Editing a nanobody against a Brachyspira protein

The starting design is a 124-residue nanobody that lays its three binding loops across a helix and a neighbouring strand of its target. That target is a reverse transcriptase domain-containing protein from Brachyspira, possibly just one domain of it. All structures and binding changes here are computed predictions, not experimental observations.

Target sequence: MPDPLEDEGIEREVEKILLLGNDDENSLNMLDNLRRAILDLNLDLSIKYTDSKGTMSYYGVMTLPALIVNDELISYGEVLDREKIVNILKEKL

Starting nanobody: QVQLVESGGSLVQPGGSLRLSCAASGRIFSLNGMGWFRQAPGKEREFVAAINLFLGTTNYADSAKGRFTLSRDNTKNTVYLQMNSLKPDDTAVYYCAASEYLRGLSSEEKYDYWGQGTQVTVSS

Computed backbone of the complex, before any changes:
């Protein structure tokens, strides 16, 4: 399974937090919930936010939004609430 | 991909005022902060002011407090730096920058995107 960043000749770095999402309401609501969870946990991390088809294919995602943490697909096709995201981040980070 | 375009840099006399603008375009939903840095000749680039785009809070370097005001256009992806009571020490190239981080916005290393800069010169 090709890594889209390796195809560009860039040394791959695994994003701690990657959200696959677009401009629709569900994606933006998920993004805001993720922002709130990061702030709740006082985490010093960025959110990589993209709807790149290459990135979606790499993780086997067909339905947005989708949350990936430390290269592990956590969820797709649903909007997780703030508290659930906090618990996920506590466990995976 | 995000692009930042600064404008408003000029020559002004001590005590004068100037308003800088920075417009962001591209995939702007990923942005969580925007700010201004400056670099005087022969010096390191230093933090001036930043706004947290999610929380709406602003933060200022000590040298800017009370004289500079950072604001945003709610309908545009544009921030403004209103600079009052300008001094010769404020002479620098001013850079707009944007961040995908939700905190630490006074730290240059948190900024992923940078404009090309706009020159501010304060001279009598």
């Amino acid at each position: 399974m090709p890594d889209p960043l390796e195809d560009e000749g860039i040394e791959r770095e695994v994003e701690k937090i990657l959200l696959l999402g677009n401009d629709d309401e569900n994606s933006l609501n998920m993004l805001d919930n993720l922002r709130r969870a990061i702030l709740d946990l006082n985490l010093d991390l960025s959110i990589k936010y993209t709807d790149s088809k290459g990135t979606m294919s790499y993780y086997g995602v067909m339905t947005l939004p989708a949350l990936i943490v430390n290269d592990e697909l956590i969820s797709y096709g649903e909007v997780l609430d703030r508290e659930k995201i906090v618990n996920i981040l506590k466990e995976k980070l | 991909q995000v692009q930042l375009v600064e404008s408003g840099g000029s020559l002004v006399q001590p005590g004068g005022s100037l308003r800088l603008s920075c417009a962001a375009s591209g995939r702007i939903f990923s942005l969580n902060g925007m700010g201004w840095f400056r670099q005087a000749p022969g010096k390191e680039r230093e933090f001036v002011a930043a706004i947290n785009l999610f929380l709406g809070t602003t933060n200022y370097a000590d040298s800017a407090k009370g004289r500079f005001t950072l604001s945003r256009d709610n309908t545009k992806n544009t921030v403004y730096l209103q600079m009052n009571s300008l001094k010769p020490d404020d002479t620098a190239v001013y850079y707009c920058a944007a961040s995908e981080y939700l905190r630490g916005l006074s730290s240059e290393e948190k900024y992923d995107y940078w404009g090309q800069g706009t020159q501010v010169t304060v001279s009598s």

Residues are numbered sequentially along each chain, without an antibody numbering scheme. In the binder's CDR1, R27 forms a salt bridge with target D51, F29 rests against target D23, L28 and Y49, and N32 hydrogen-bonds to target R35. In CDR2, F54 covers the target helix from D32 to L39, with L55 beside it. In CDR3, E100 makes a backbone hydrogen bond with target I47, Y101 lies along target D44 to S46, L102 meets the helix, R103 hydrogen-bonds to target N42, and K110 pairs with target D44.

Every edit is to the binder. Each mutant is built on and compared with the current lead, which at first is the starting design.

Is E100W likely to be harmful to binding? Yes, likely harmful. Tryptophan keeps the backbone hydrogen bond to target I47 and adds contact with K48 on the same strand, while binder L31 gains a backbone hydrogen bond to target R35. These gains do not explain the predicted decline, and the starting design stays.

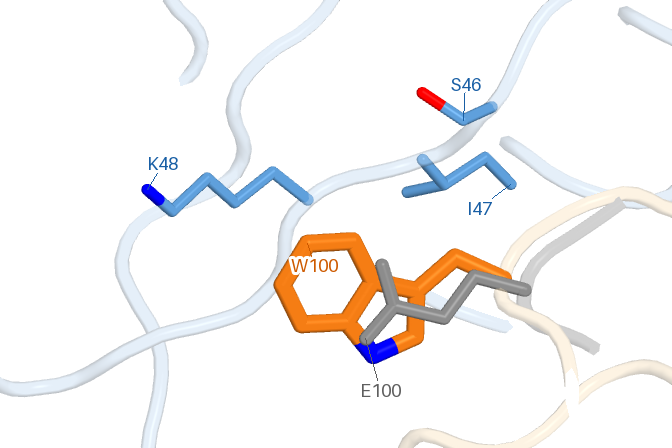
E100W beside target S46, I47 and K48, with the old side chain gray, the new one orange and target residues blue. Dashes in these pictures mark polar contacts in a single prediction; only those that persist from model to model count as bonds in the text.

Could R27T give the binder a tighter hold on the target? No, the predicted hold stays similar. Arginine bonds to the backbone of target Y49, touches T50 and pairs with D51, whereas the short threonine makes no lasting contact. This suggests that the arginine's interactions add little overall. The edit is not kept.

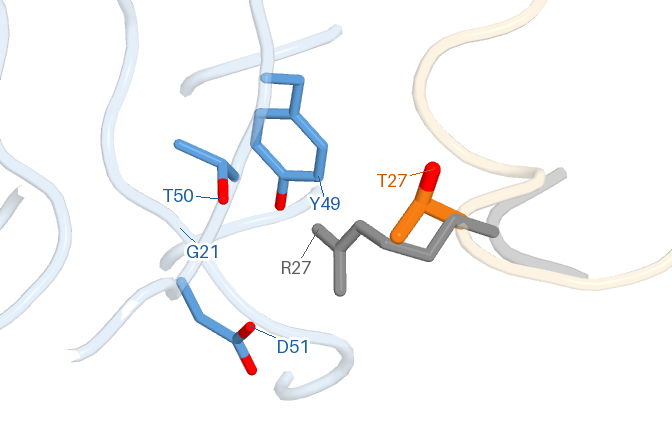
R27T with target G21, Y49, T50 and D51.

What does S30N do to binding? It is predicted to weaken binding. Serine only grazes target Y49, and the larger asparagine settles against it. Closer contact brings no benefit here, perhaps because a polar amide gives up water without finding a hydrogen-bond partner. S30 stays.

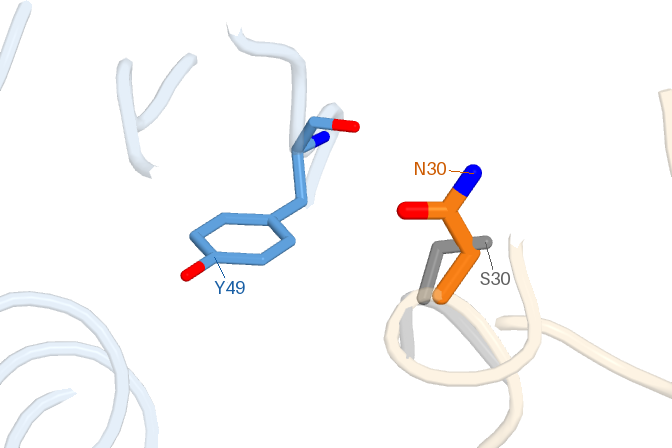
S30N next to target Y49.

Is Y101S likely to be harmful to binding? Yes, likely very harmful. Tyrosine lies across the target's D44, L45 and S46 loop, while serine offers only a hydrogen bond to S46. The broad ring surface probably supplies something that a small polar group cannot, and Y101 is retained.

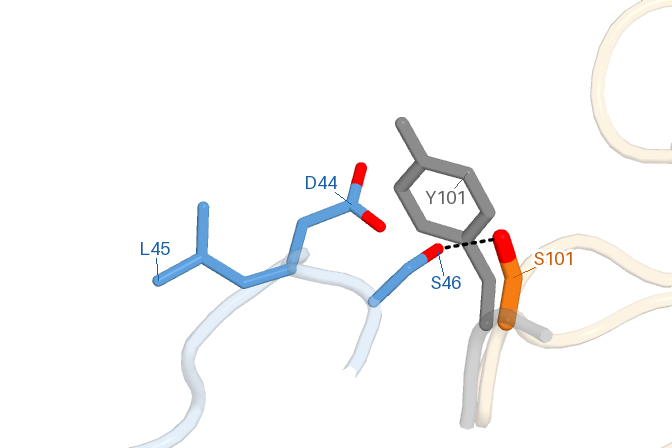
Y101S along target D44, L45 and S46.

Could F54Y give the binder a tighter hold? No, the model predicts a looser one. Phenylalanine covers target D32, R35, R36 and L39. Tyrosine stays against R35 and L39 and forms a hydrogen bond to R36, but loses D32. The added hydroxyl may shift the ring out of a close fit on the helix, so F54 remains.

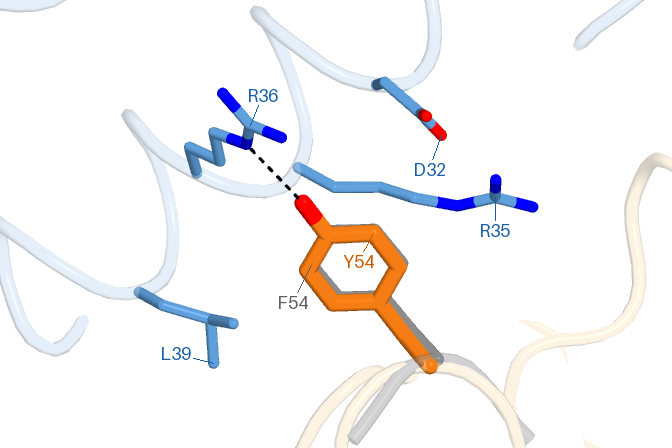
F54Y against target D32, R35, R36 and L39.

What does L55E/E100W/R103L do to binding? It strengthens predicted binding, and this mutant becomes the current lead. E55 touches target L39 as the leucine did. W100 again adds target K48, and binder L31 again bonds to target R35. L103 gives up the arginine's hydrogen bond to target N42 but rests against both N42 and L39, plausibly extending the nonpolar cover on the helix. E100W was unfavorable alone, so its companions matter, though this mutant cannot divide the credit among them.

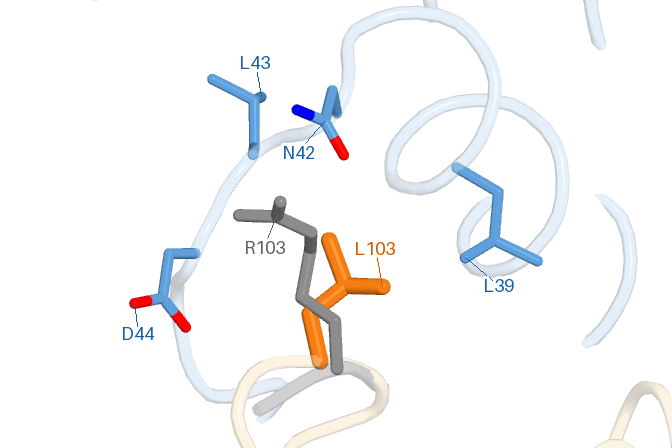
R103L with target L39, N42, L43 and D44.

Is E55Y likely to harm binding? Yes, and the predicted loss is large. Glutamate and tyrosine both touch target L39, so the contacts do not account for the difference. A bulky, rigid ring may be hard to accommodate beside binder F54. The current lead keeps E55.

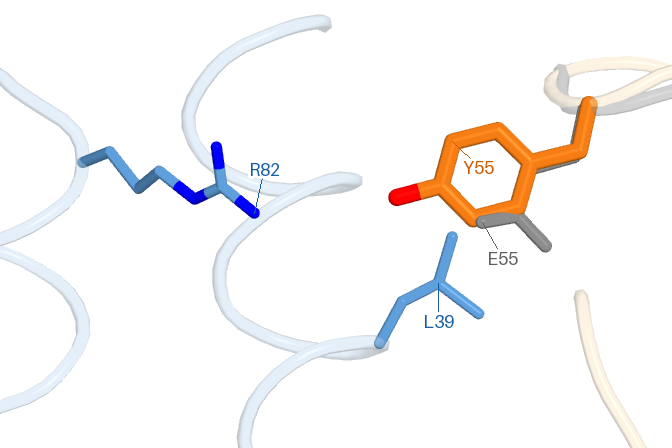
E55Y with target L39 and R82.

Could F54I/Y101F/L102I tighten the hold? No, the computed hold is far looser, and the model cannot place the mutant reliably. In the current lead, F54 and L102 share target R35 and L39, while Y101 covers the adjacent loop. Isoleucine branches close to the backbone and may fit the helix poorly despite being nonpolar. No single edit can be blamed, and none is kept.

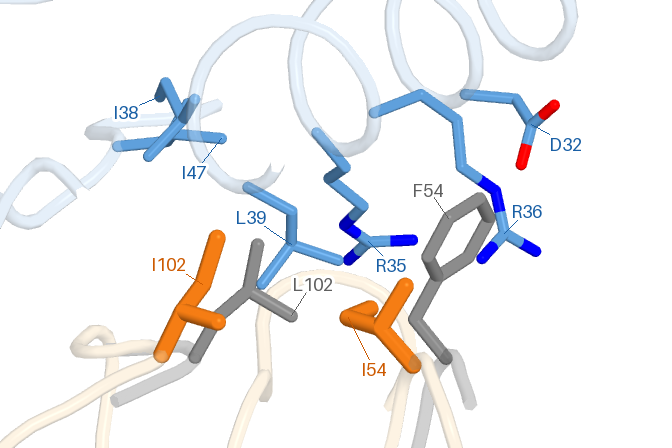
L102I and F54I with target D32, R35, R36, I38, L39 and I47.

What does R27P/F29W/Y101F do to binding? Nothing notable; predicted binding holds steady. Proline loses the arginine's links to target G21, Y49 and D51. W29 keeps the phenylalanine's contacts with target D23, L28 and Y49, and F101 covers the same loop as tyrosine. Unless the edits offset one another, position 27 again looks tolerant and the hydroxyl of Y101 dispensable. The current lead is unchanged.

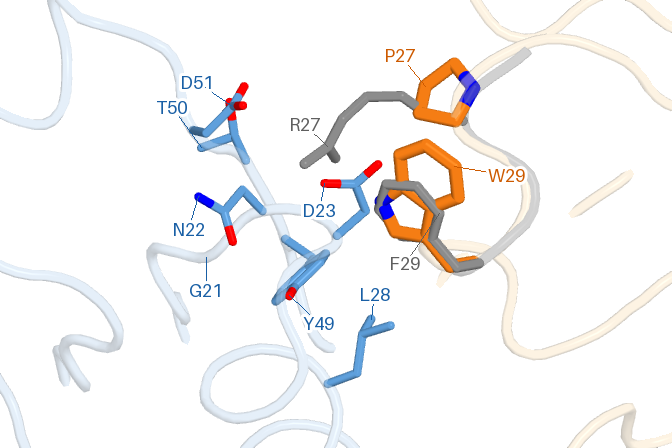
F29W and R27P with target G21, N22, D23, L28, Y49, T50 and D51.

Is F54L likely to be harmful to binding? Yes, likely harmful. Leucine still reaches target R35, R36 and L39 but, like tyrosine, misses D32. Being nonpolar seems insufficient here: the flat phenyl ring probably fits the helix and the long stems of its arginines better. F54 stays.

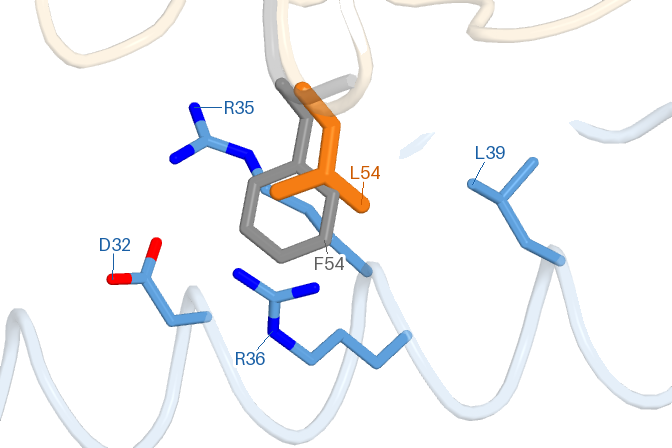
F54L on target D32, R35, R36 and L39.

Could F54D give the binder a firmer hold? No, the predicted hold is much looser, with no dependable binding position. Aspartate might seem a natural partner for target R35 and R36, but it removes the ring that covers them and L39, and could be repelled by target D32. Shape and nonpolar surface appear to count for more than charge pairing here. The edit is dropped.

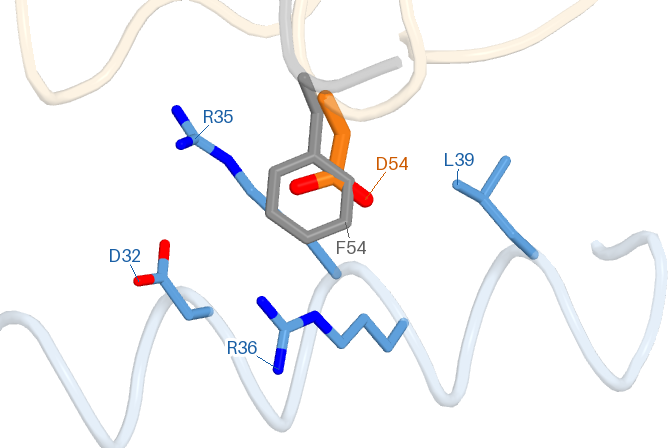
F54D with target D32, R35, R36 and L39.

What does F29M do to binding? It is predicted to strengthen binding and is carried into the current lead. Methionine keeps the contacts with target L28 and Y49 and the backbone hydrogen bond to R35, but no longer touches D23. Both phenylalanine and tryptophan meet that aspartate, so a slimmer, flexible chain may help by fitting the nonpolar patch without crowding a charged group.

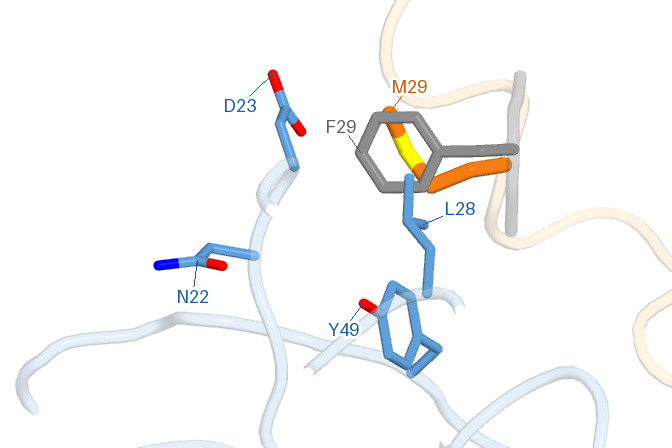
F29M among target N22, D23, L28 and Y49.

Is L103R likely to be harmful to binding? Yes, restoring the original arginine is likely harmful. It touches target L39 and N42 as leucine does and adds a hydrogen bond to the N42 backbone, but binder M29 loses contact with target Y49. This reversal isolates position 103 and supports keeping leucine, probably because a compact nonpolar group better suits the surface beside target L39.

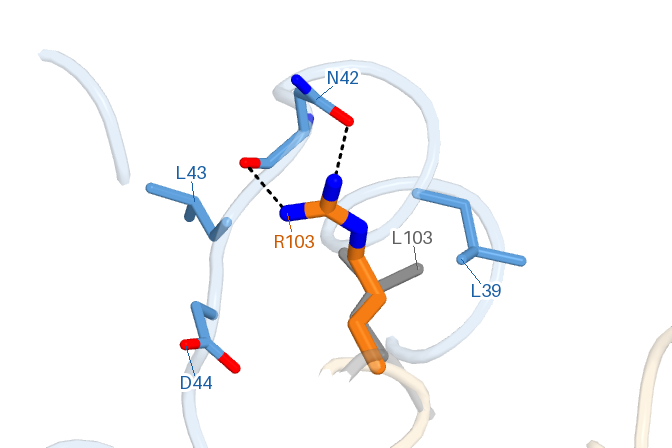
L103R near target L39, N42, L43 and D44.

Could N32M tighten the binder's hold? No, the modelled hold is far looser. Methionine lies against target R35 and I47 but cannot replace the asparagine's hydrogen bond to R35. Binder R27 and S30 also lose their packing against target Y49, suggesting that the longer side chain disturbs how CDR1 sits. Binder N32 is retained.

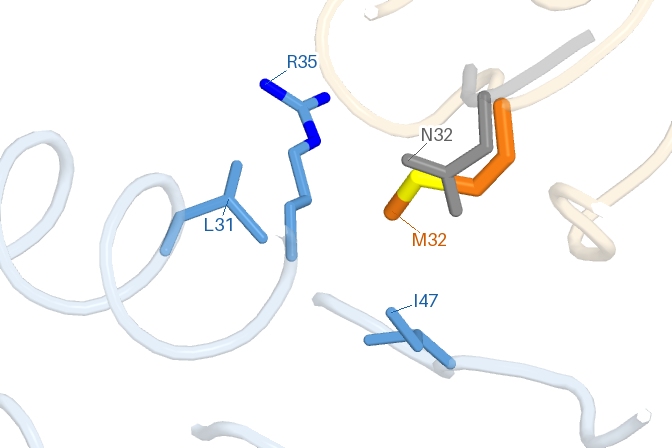
N32M with target L31, R35 and I47.

What does D112K do to binding? It strengthens binding in the model and joins the current lead. Neither side chain at this CDR3 position makes a lasting contact with the target, so direct contacts offer no explanation. The target is acidic overall, and replacing a negative charge with a positive one may help at a distance, or it may alter how the loop is supported.

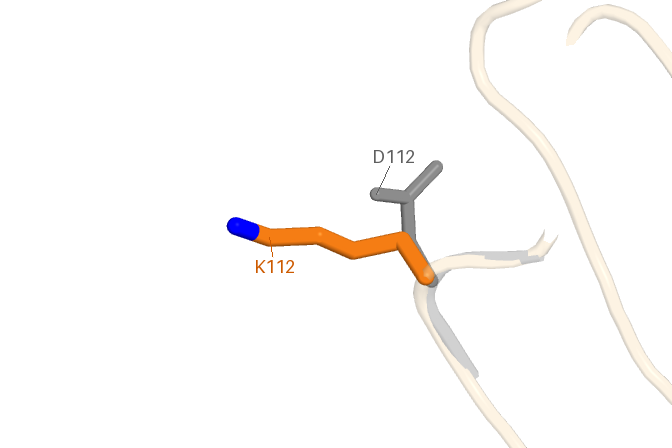
D112K, with no target residue close enough to be drawn.

Is F54D/W100H/L102Q likely to harm binding? Yes, severely in the prediction, which finds no trustworthy arrangement of the complex. The edits replace F54 and L102 on the helix with polar groups and shrink W100, which in the current lead touches target E15 and K48. F54D was already very damaging alone, so this says little about the other edits. All are discarded.

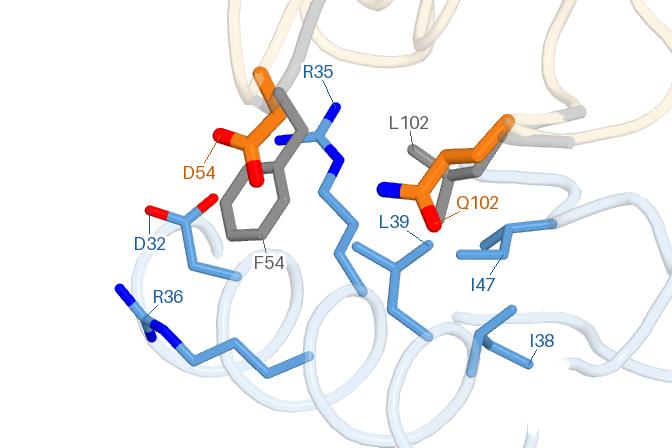
F54D and L102Q, laid onto the earlier design's pose, with target D32, R35, R36, I38, L39 and I47.

Could E55V give the binder a tighter hold? No, the expected hold stays similar. Glutamate rests against target L39, while the shorter valine only brushes it. Neither the negative charge nor close contact seems essential, which fits the idea that tyrosine's problem here is bulk. E55 remains.

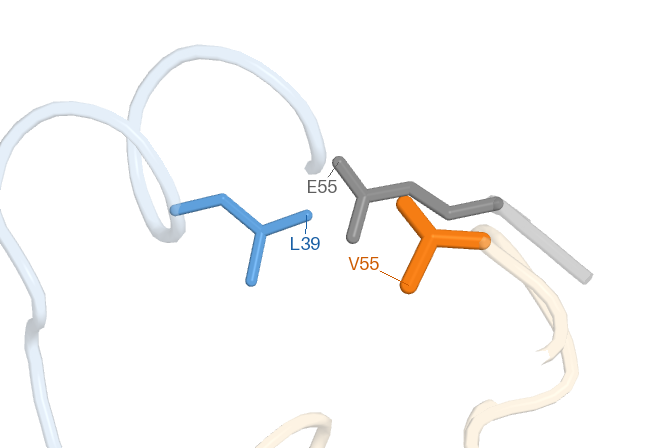
E55V beside target L39.

What does F54H/E55D/Y101F do to binding? It greatly weakens predicted binding and leaves the binder's placement uncertain. Histidine puts a smaller, polar ring where F54 covers the helix, aspartate shortens the side chain next to target L39, and F101 lacks the tyrosine's hydroxyl. Position 54 is a plausible culprit, given its earlier sensitivity and the tolerance of Y101F in another combination, but it is not isolated. None of these edits is kept.

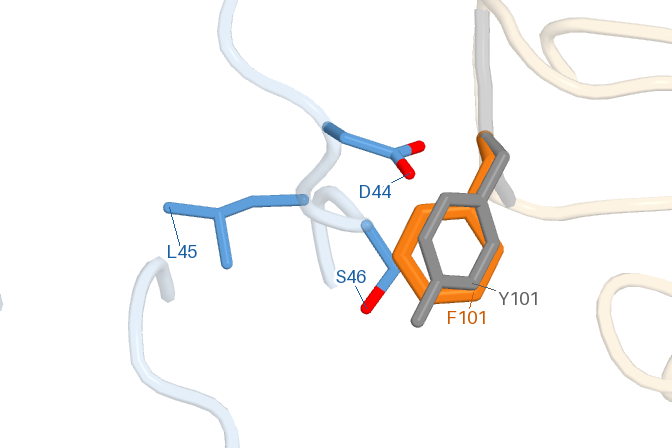
Y101F, laid onto the earlier design's pose, with target D44, L45 and S46.

The best design overall is F29M/L55E/E100W/R103L/D112K. It is predicted to bind far better than the starting design, and its interface is modelled with confidence.

Final nanobody: QVQLVESGGSLVQPGGSLRLSCAASGRIMSLNGMGWFRQAPGKEREFVAAINLFEGTTNYADSAKGRFTLSRDNTKNTVYLQMNSLKPDDTAVYYCAASWYLLGLSSEEKYKYWGQGTQVTVSS

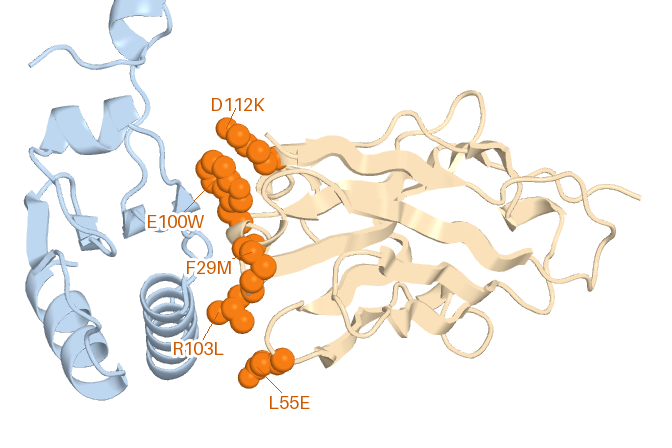
The final complex, with the target pale blue, the binder pale orange and side chains that differ from the start shown as orange spheres.

So what does this target want from a binder? The predictions favor nonpolar cover on its helix around R35 and L39, supplied by binder F54, L102 and L103. Phenylalanine beats every alternative tried at 54, and leucine beats arginine at 103. L102 is only ever changed alongside F54, so its own requirements remain open. Target R35 also takes hydrogen bonds from the CDR1 backbone and from binder N32, where a short polar side chain is favored.

Beside the helix, the predictions favor an aromatic ring at binder 101 over target D44 to S46, and a flexible methionine at 29 against target L28 and Y49. Position 100 keeps a backbone bond to target I47, with tryptophan carried forward only as part of a combination. Lysine is preferred to aspartate at 112, while position 27 is forgiving and 55 accepts glutamate or valine.

The changes to avoid, according to the model, are replacing F54, shrinking Y101 to serine, and introducing tyrosine at 55, methionine at 32 or asparagine at 30. A new hydrogen bond is not enough by itself: mutants at binder 54, 101 and 103 each gain one and are still predicted to bind less well.